Researcher: The target is a Gcp-like domain-containing protein from Candidatus Saccharibacteria, possibly just one domain of it.

Target sequence: MIVLWNSAEMTVQLTLIDGDKRTDYEWVAERNLARDMLAYLRDRLAENEASFADISGIGVFRGPGSFTGLRIGLAVLNTIAHEQRIPIVGVTGDAWREECLARLQNGRNDEIVLPEYGAEARITKPRK

Starting minibinder: NRILSPEERRRRLARRIRALKRFFEAQAKQFGIPNTEDGYIALENLIELVIEQAKREAAEEERRAAQQ

Here is the predicted structure of the unmutated complex.
Amino acid sequence: MIVLWNSAEMTVQLTLIDGDKRTDYEWVAERNLARDMLAYLRDRLAENEASFADISGIGVFRGPGSFTGLRIGLAVLNTIAHEQRIPIVGVTGDAWREECLARLQNGRNDEIVLPEYGAEARITKPRK
Amino acid sequence: NRILSPEERRRRLARRIRALKRFFEAQAKQFGIPNTEDGYIALENLIELVIEQAKREAAEEERRAAQQ
Repeated sequence: MIVLWNSAEMTVQLTLIDGDKRTDYEWVAERNLARDMLAYLRDRLAENEASFADISGIGVFRGPGSFTGLRIGLAVLNTIAHEQRIPIVGVTGDAWREECLARLQNGRNDEIVLPEYGAEARITKPRK
Repeated sequence: NRILSPEERRRRLARRIRALKRFFEAQAKQFGIPNTEDGYIALENLIELVIEQAKREAAEEERRAAQQ
């Protein structure tokens, strides 16, 4: 099963791909993403008769975005991919689901997906 | 193909958890997750996930051994 995830905004977009079957979810996580993300994903996988052990690839929208949920989502999914040895890819753009799928099907693995913040979303600024 | 002893499984799990903690904490620092509470909560949930996976792996190994 392929997991496609976008938490760049307060509404999370999740797509599960099982062969030729696609299931789309939207979840208004707001400020509870860190607490609820893994239970949410577990429960959506279970609705499709799957568990975390059934994940064969992860695709993520990496930005741009300034919402803290982007960073939390990437950190959690990078950690799962690393620990479970699951290929992970990250893309930008409106067609991110299709691009993630194509990259995963071509055997790509980014290993760690970095966030794309845009000009305002620098992680650290020097003091004056 | 070898079935691990309970002690070997516990040591393997401890190593997985330590490595997972190091990996997640490095990303939280690099990505600049601004709320340390959110980072702590996410890490605890990841540790629980790894513990659940280790339980599934052990059960599957025992199931396969019973089918021999």

Modeller: The structures and binding effects here are all model predictions, so experiments might show something different.

Researcher: The first round pairs F23Q with F24A. What happens?

Modeller: The predicted effect is strongly negative. In the binder's first helix, Phe23 rests against target Asn78, Thr79, His82 and Ile112, and Phe24 against Ala75 and Thr79. Without the two rings, no reliable complex emerges. Polar glutamine and tiny alanine probably cannot cover that surface, though their effects aren't separable.

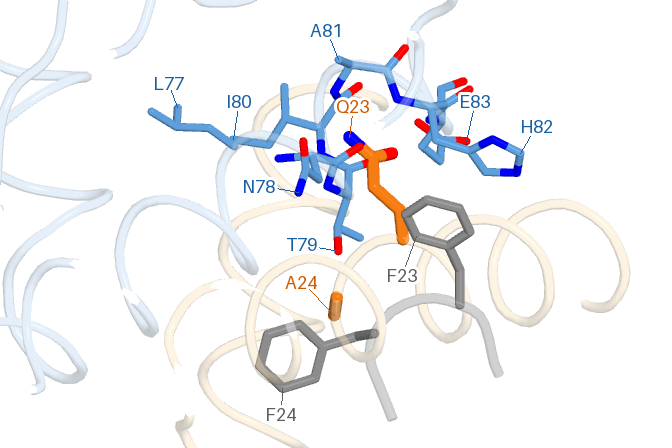
F23Q and F24A overlaid on the earlier pose near target Asn78, Thr79 and His82, with old side chains gray, new ones orange and target residues blue. In every panel, a dashed line is a polar contact in that particular model; the text follows the consensus of the predictions, so the two can differ.

Researcher: What about F23V alone?

Modeller: Predicted affinity falls. Valine still touches target Thr79 and His82 but misses Asn78 and Ile112. Binder Phe24 also loses target Thr79, and the backbone of binder Gly32 loses its hydrogen bond to target Arg71. Being hydrophobic seems insufficient without the ring's reach.

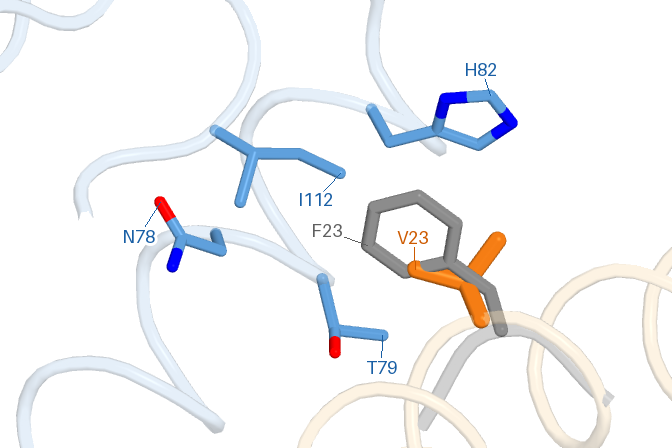
F23V beside target Asn78, Thr79, His82 and Ile112.

Researcher: And L49K, in the second helix?

Modeller: It is predicted to be highly deleterious. Binder Leu49 lies against target Phe52 and Ile80, whereas the lysine variant has no dependable pose. A charge among those nonpolar side chains would likely give up water without finding a partner.

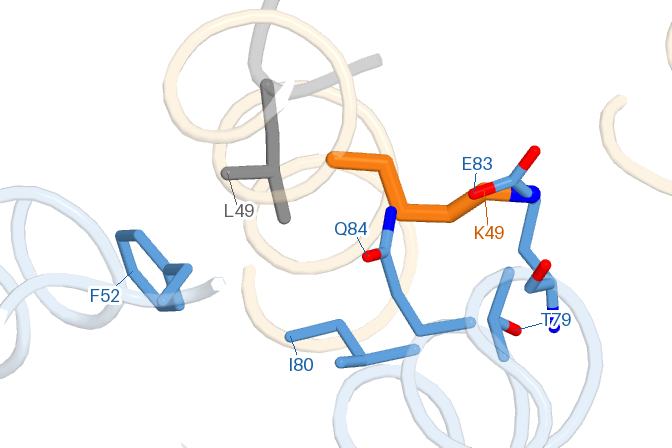
L49K overlaid on the earlier pose near target Phe52 and Ile80.

Researcher: How does F31G fare?

Modeller: It is predicted to impair binding severely. Binder Phe31, at the end of the first helix, nestles among target Arg71, Leu74, Ala75, Leu114 and Pro115, while its backbone hydrogen-bonds to Tyr117. With glycine, the binder's placement becomes uncertain. Presumably the pocket is left empty, and the helix end may loosen too.

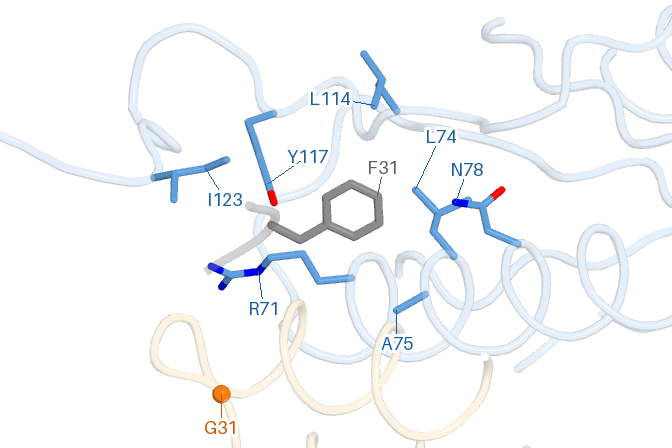
F31G overlaid on the earlier pose near target Arg71, Leu74, Ala75 and Leu114.

Researcher: Next come Q27W and N45T together.

Modeller: Predicted affinity falls sharply. Binder Gln27, in the first helix, hydrogen-bonds to target Asn78, Thr79 and the Ala75 backbone. Binder Asn45, in the second, bonds to the backbone of target Ala34 and Arg35. The variant finds no convincing pose. Tryptophan may be too bulky, or threonine too short, or both.

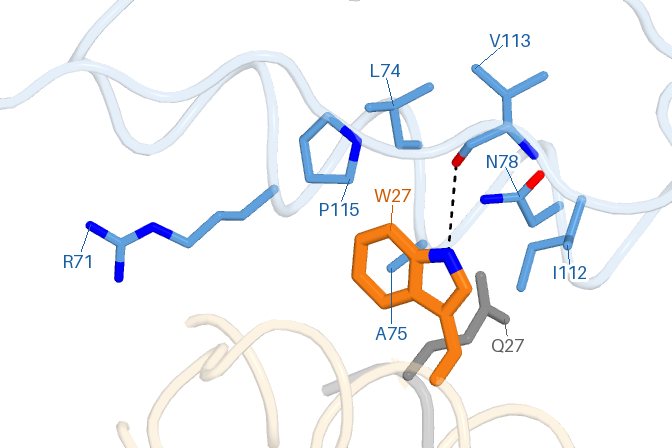
Q27W near target Leu74, Ala75 and Asn78.

Researcher: What do Q27L and V50L do?

Modeller: They are predicted to improve binding, and this becomes the working design. Binder Leu27 gives up glutamine's hydrogen bonds but keeps its packing against target Ala75 and Asn78. In the second helix, Leu50 touches target Glu83, as valine did. Leucine may be easier to bury than an amide, and it favors helices more than valine does, but neither mutation can be credited separately.

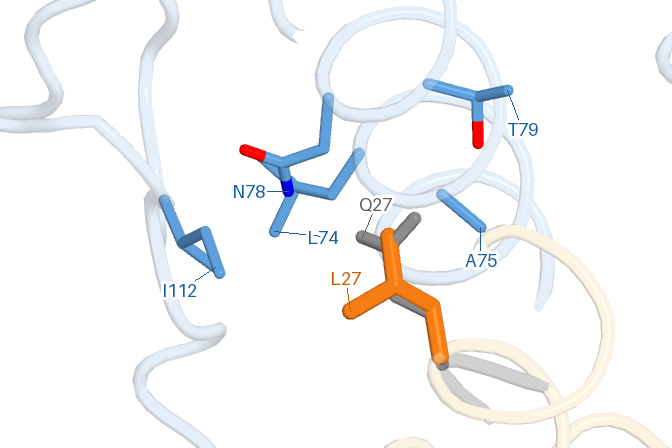
Q27L near target Ala75, Asn78 and Thr79.

Researcher: With those leucines in place, what about F23S?

Modeller: The predicted effect is negative, and large. Of the four target residues that the phenylalanine covers, serine only grazes His82. Binder Leu27 picks up target Thr79, without making good the loss. Again, the inference is that this site needs a broad nonpolar face.

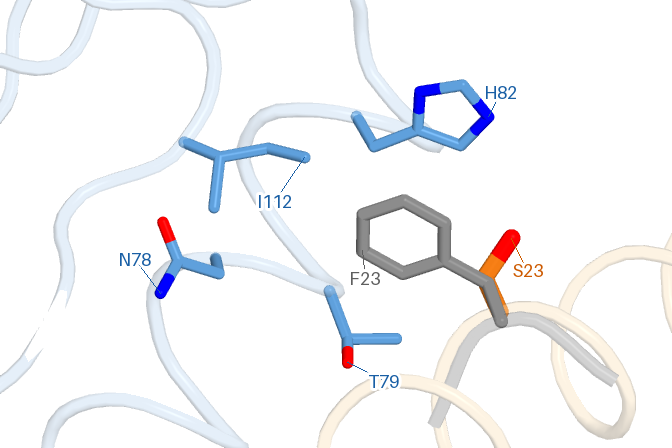
F23S beside target Asn78, Thr79, His82 and Ile112.

Researcher: Suppose F23V is combined with I33M.

Modeller: That is predicted to be very harmful, with no trustworthy pose. Binder Ile33, in the loop between the helices, leans on target Arg71 in the working design. Flexible methionine might hold that spot less well, but F23V was already unfavorable in the starting design, so I33M's share is unclear.

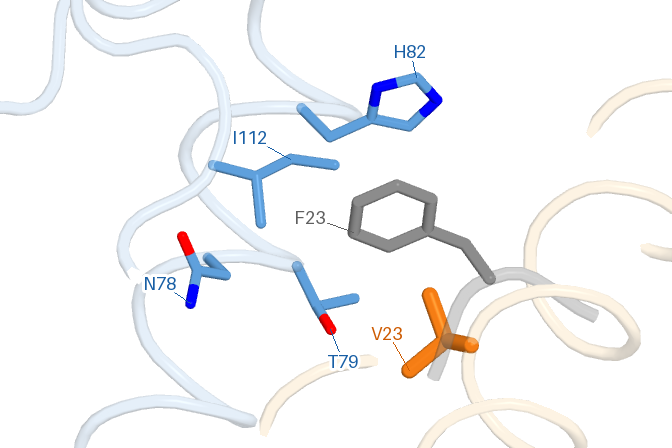
F23V overlaid on the earlier pose near target Asn78, Thr79, His82 and Ile112.

Researcher: What does F31W give?

Modeller: It is predicted to impair binding. Tryptophan keeps target Leu74, Ala75, Leu114 and Pro115 but no longer packs against Arg71, and its backbone hydrogen bond switches from Tyr117 to Arg71. The larger ring apparently fits, though less comfortably than phenylalanine.

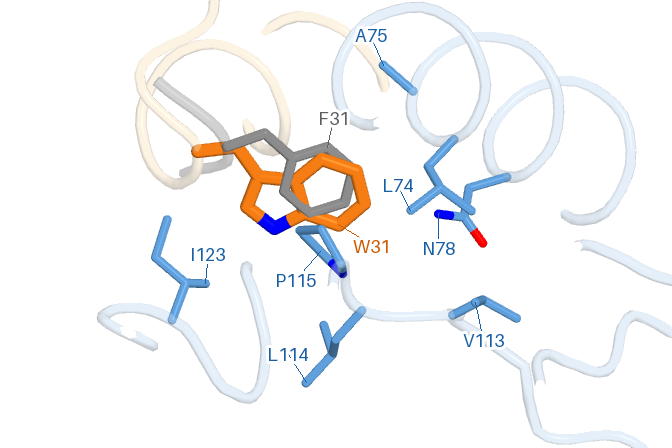
F31W among target Leu74, Ala75, Leu114 and Pro115.

Researcher: And L50R?

Modeller: Predicted affinity falls steeply. Binder Leu50 touches target Glu83, so a salt bridge might seem available, yet arginine yields no reliable complex. The contacts don't explain this. One possibility is that a long, charged side chain disturbs the nonpolar packing around nearby target Ile80.

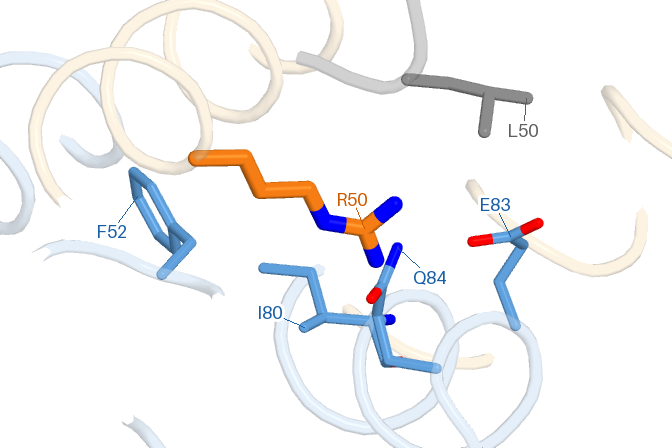
L50R overlaid on the earlier pose near target Ile80, Glu83 and Gln84.

Researcher: This round has F23M with F31I.

Modeller: The pair is predicted to be strongly deleterious. Both binder rings go, one from beside target His82 and Ile112, the other from the pocket at Leu74 and Pro115, and no clear pose remains. Both replacements are hydrophobic, which suggests that shape matters at one site or both.

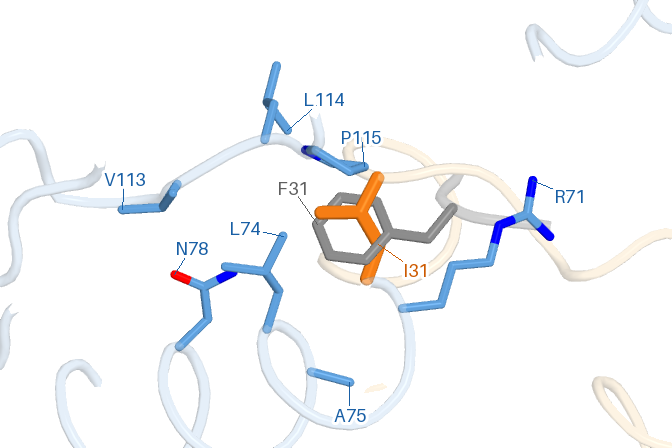
F31I near target Arg71, Leu74, Ala75 and Pro115.

Researcher: How about F31W with L46I?

Modeller: Together they are predicted to impair binding greatly. Binder Leu46, in the second helix, contacts target Leu38, Val76, Thr79 and Ile80, and isoleucine loses Ile80. Binder Trp31 now has neither backbone hydrogen bond, and Leu27 slips off target Asn78. The drop exceeds that for F31W alone, so isoleucine's different branching probably adds a cost.

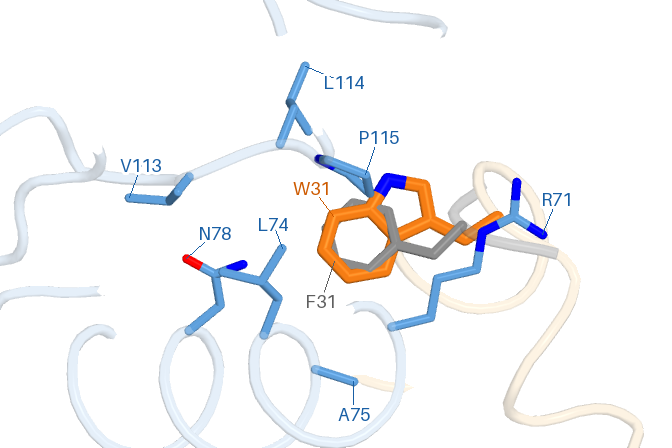
F31W near target Leu74, Ala75, Leu114 and Pro115.

Researcher: What happens with L46Y?

Modeller: Its predicted effect is heavily negative, and the binder has no settled position. Tyrosine probably overfills the space that leucine occupies between target Leu38, Val76 and Ile80, while bringing a hydroxyl into nonpolar surroundings.

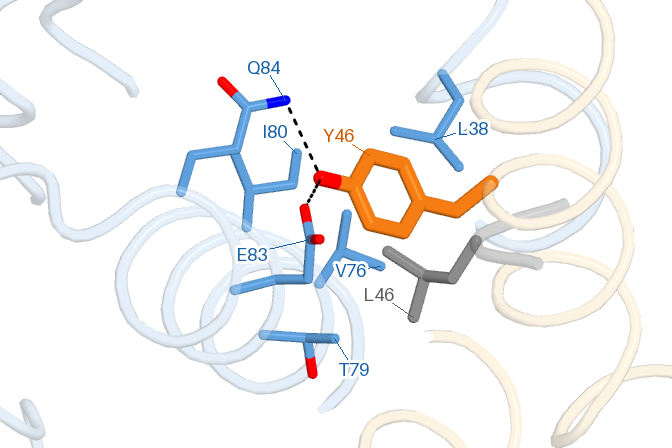
L46Y near target Leu38, Val76, Thr79 and Ile80.

Researcher: And R16M with L46Q?

Modeller: Predicted affinity falls a long way, leaving no credible pose. Methionine cannot make the salt bridge that binder Arg16, in the first helix, forms with target Glu83. Glutamine puts a polar amide into the hydrophobic site of binder Leu46. Either could account for the loss.

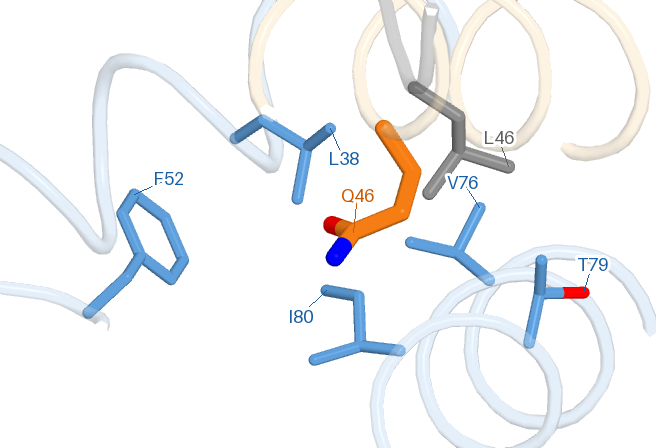
L46Q overlaid on the earlier pose near target Leu38, Val76 and Ile80.

Researcher: What comes of F24A with D38M?

Modeller: They are predicted to be markedly harmful. Binder Ala24 makes no lasting contact where the ring covered target Ala75 and Thr79. In the second helix, binder Met38 keeps aspartate's contact with target Ile72 but trades Ala34 for Thr68, and binder Ile41 loses target Arg35. The missing ring is a plausible cause, though F24A is never tested alone.

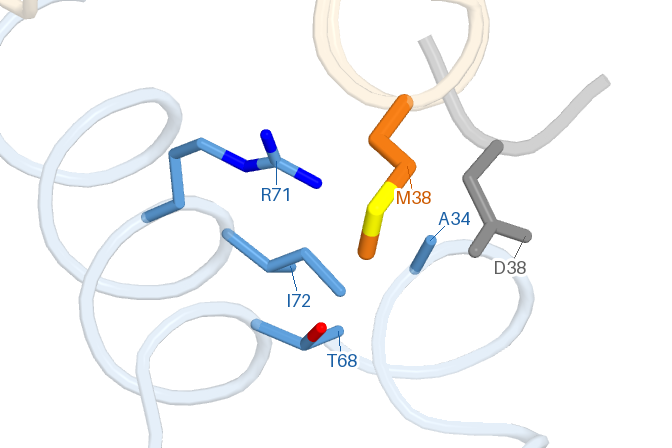
D38M near target Ala34, Thr68 and Ile72.

Researcher: What about A42D?

Modeller: It is predicted to be severely deleterious. Binder Ala42, in the second helix, only brushes target Ala34 and Val76, yet aspartate leaves no dependable pose. The gap there probably has little room for a larger, charged group. A lightly touching residue can still be tightly constrained.

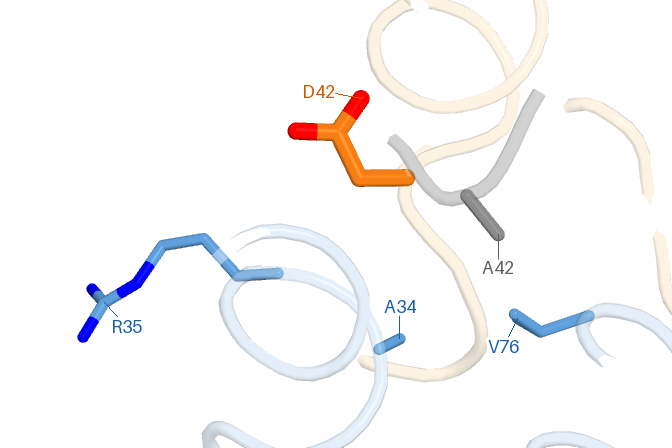
A42D near target Ala34, Arg35 and Val76.

Researcher: And P34E, in the binder's loop?

Modeller: That mutation is predicted to be beneficial, so it joins the working design. Neither proline nor glutamate holds a contact with the target, and the backbone of binder Phe31 actually loses its hydrogen bond to target Tyr117. The contacts don't account for the gain. Removing proline's rigidity might let the loop sit more comfortably.

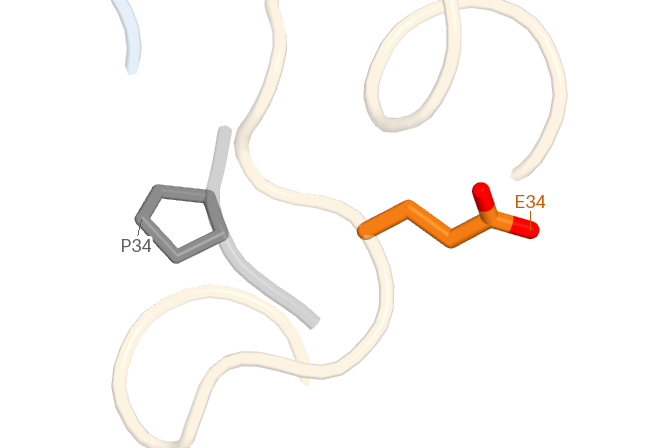
P34E with the old binder overlaid on the new pose, and no target residue close enough to be drawn.

Researcher: How do Q53M and R56A fare?

Modeller: They are predicted to be neutral, so the working design stands. In the binder's second helix, Met53 packs against target Phe52, Ala53 and Gln84, which glutamine only skims, and Leu50 regains contact with target Glu83. Binder Ala56 loses arginine's faint touch on target Ser51. The changes may cancel, or this edge may contribute little.

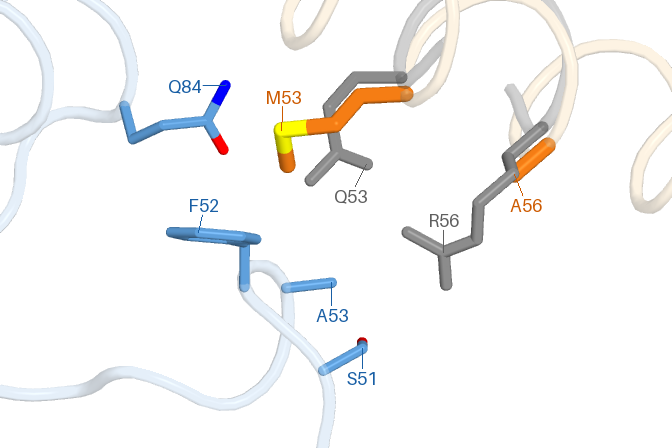
Q53M and R56A near target Ser51, Phe52, Ala53 and Gln84.

Researcher: And Q30N?

Modeller: It is predicted to be harmless but no help, and isn't carried forward. Binder Gln30, late in the first helix, lightly touches target Leu114 and Tyr117, while the shorter asparagine reaches only Leu114. Such glancing contacts probably matter little.

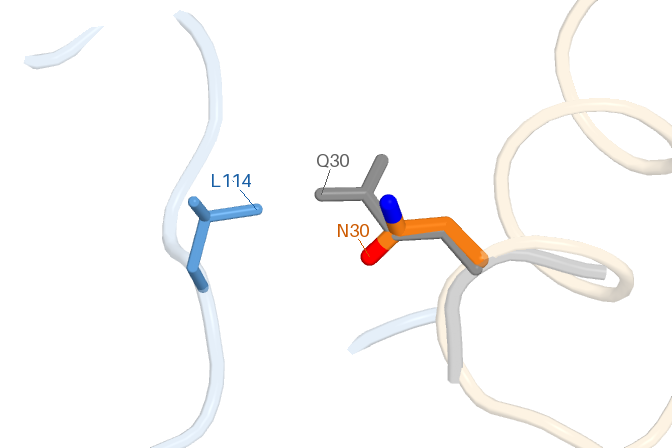
Q30N beside target Leu114.

Researcher: Which design is best overall?

Modeller: The one carrying Q27L, V50L and P34E. Its predicted affinity is above that of the start, and its modelled interface is confident.

Final sequence: NRILSPEERRRRLARRIRALKRFFEALAKQFGIENTEDGYIALENLIELLIEQAKREAAEEERRAAQQ

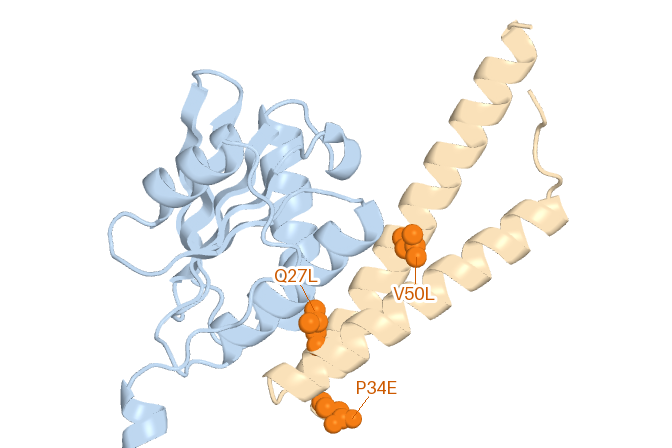
The whole final complex, with the target pale blue, the binder pale orange and the side chains that differ from the start as orange spheres.

Researcher: So what does this target want from a binder?

Modeller: The predictions favor two helices fitting closely against the target's helical stretch from Arg71 to Glu83. On the binder's first helix, they favor Phe23 by target His82 and Ile112, and Phe31 in the pocket around target Leu74 and Pro115. Binder Phe24 and Leu27 cover target Ala75 between them, and Arg16 pairs with target Glu83, though these three were only changed in pairs.

On the binder's second helix, they favor Leu46 and Leu49 against target Leu38 and Ile80, with small Ala42 nearby. Binder Asn45 keeps its hydrogen bonds to the target backbone, and Leu50 arrives with Leu27 despite having no steady contact in the final model. In the binder's loop, Glu34 is preferred to proline.

The things to avoid are smaller side chains at binder positions 23 and 31, oversized rings at 31 and 46, and the charges tried at 42, 49 and 50. Binder positions 30, 53 and 56 appear more forgiving, but the changes tried there bring no predicted gain.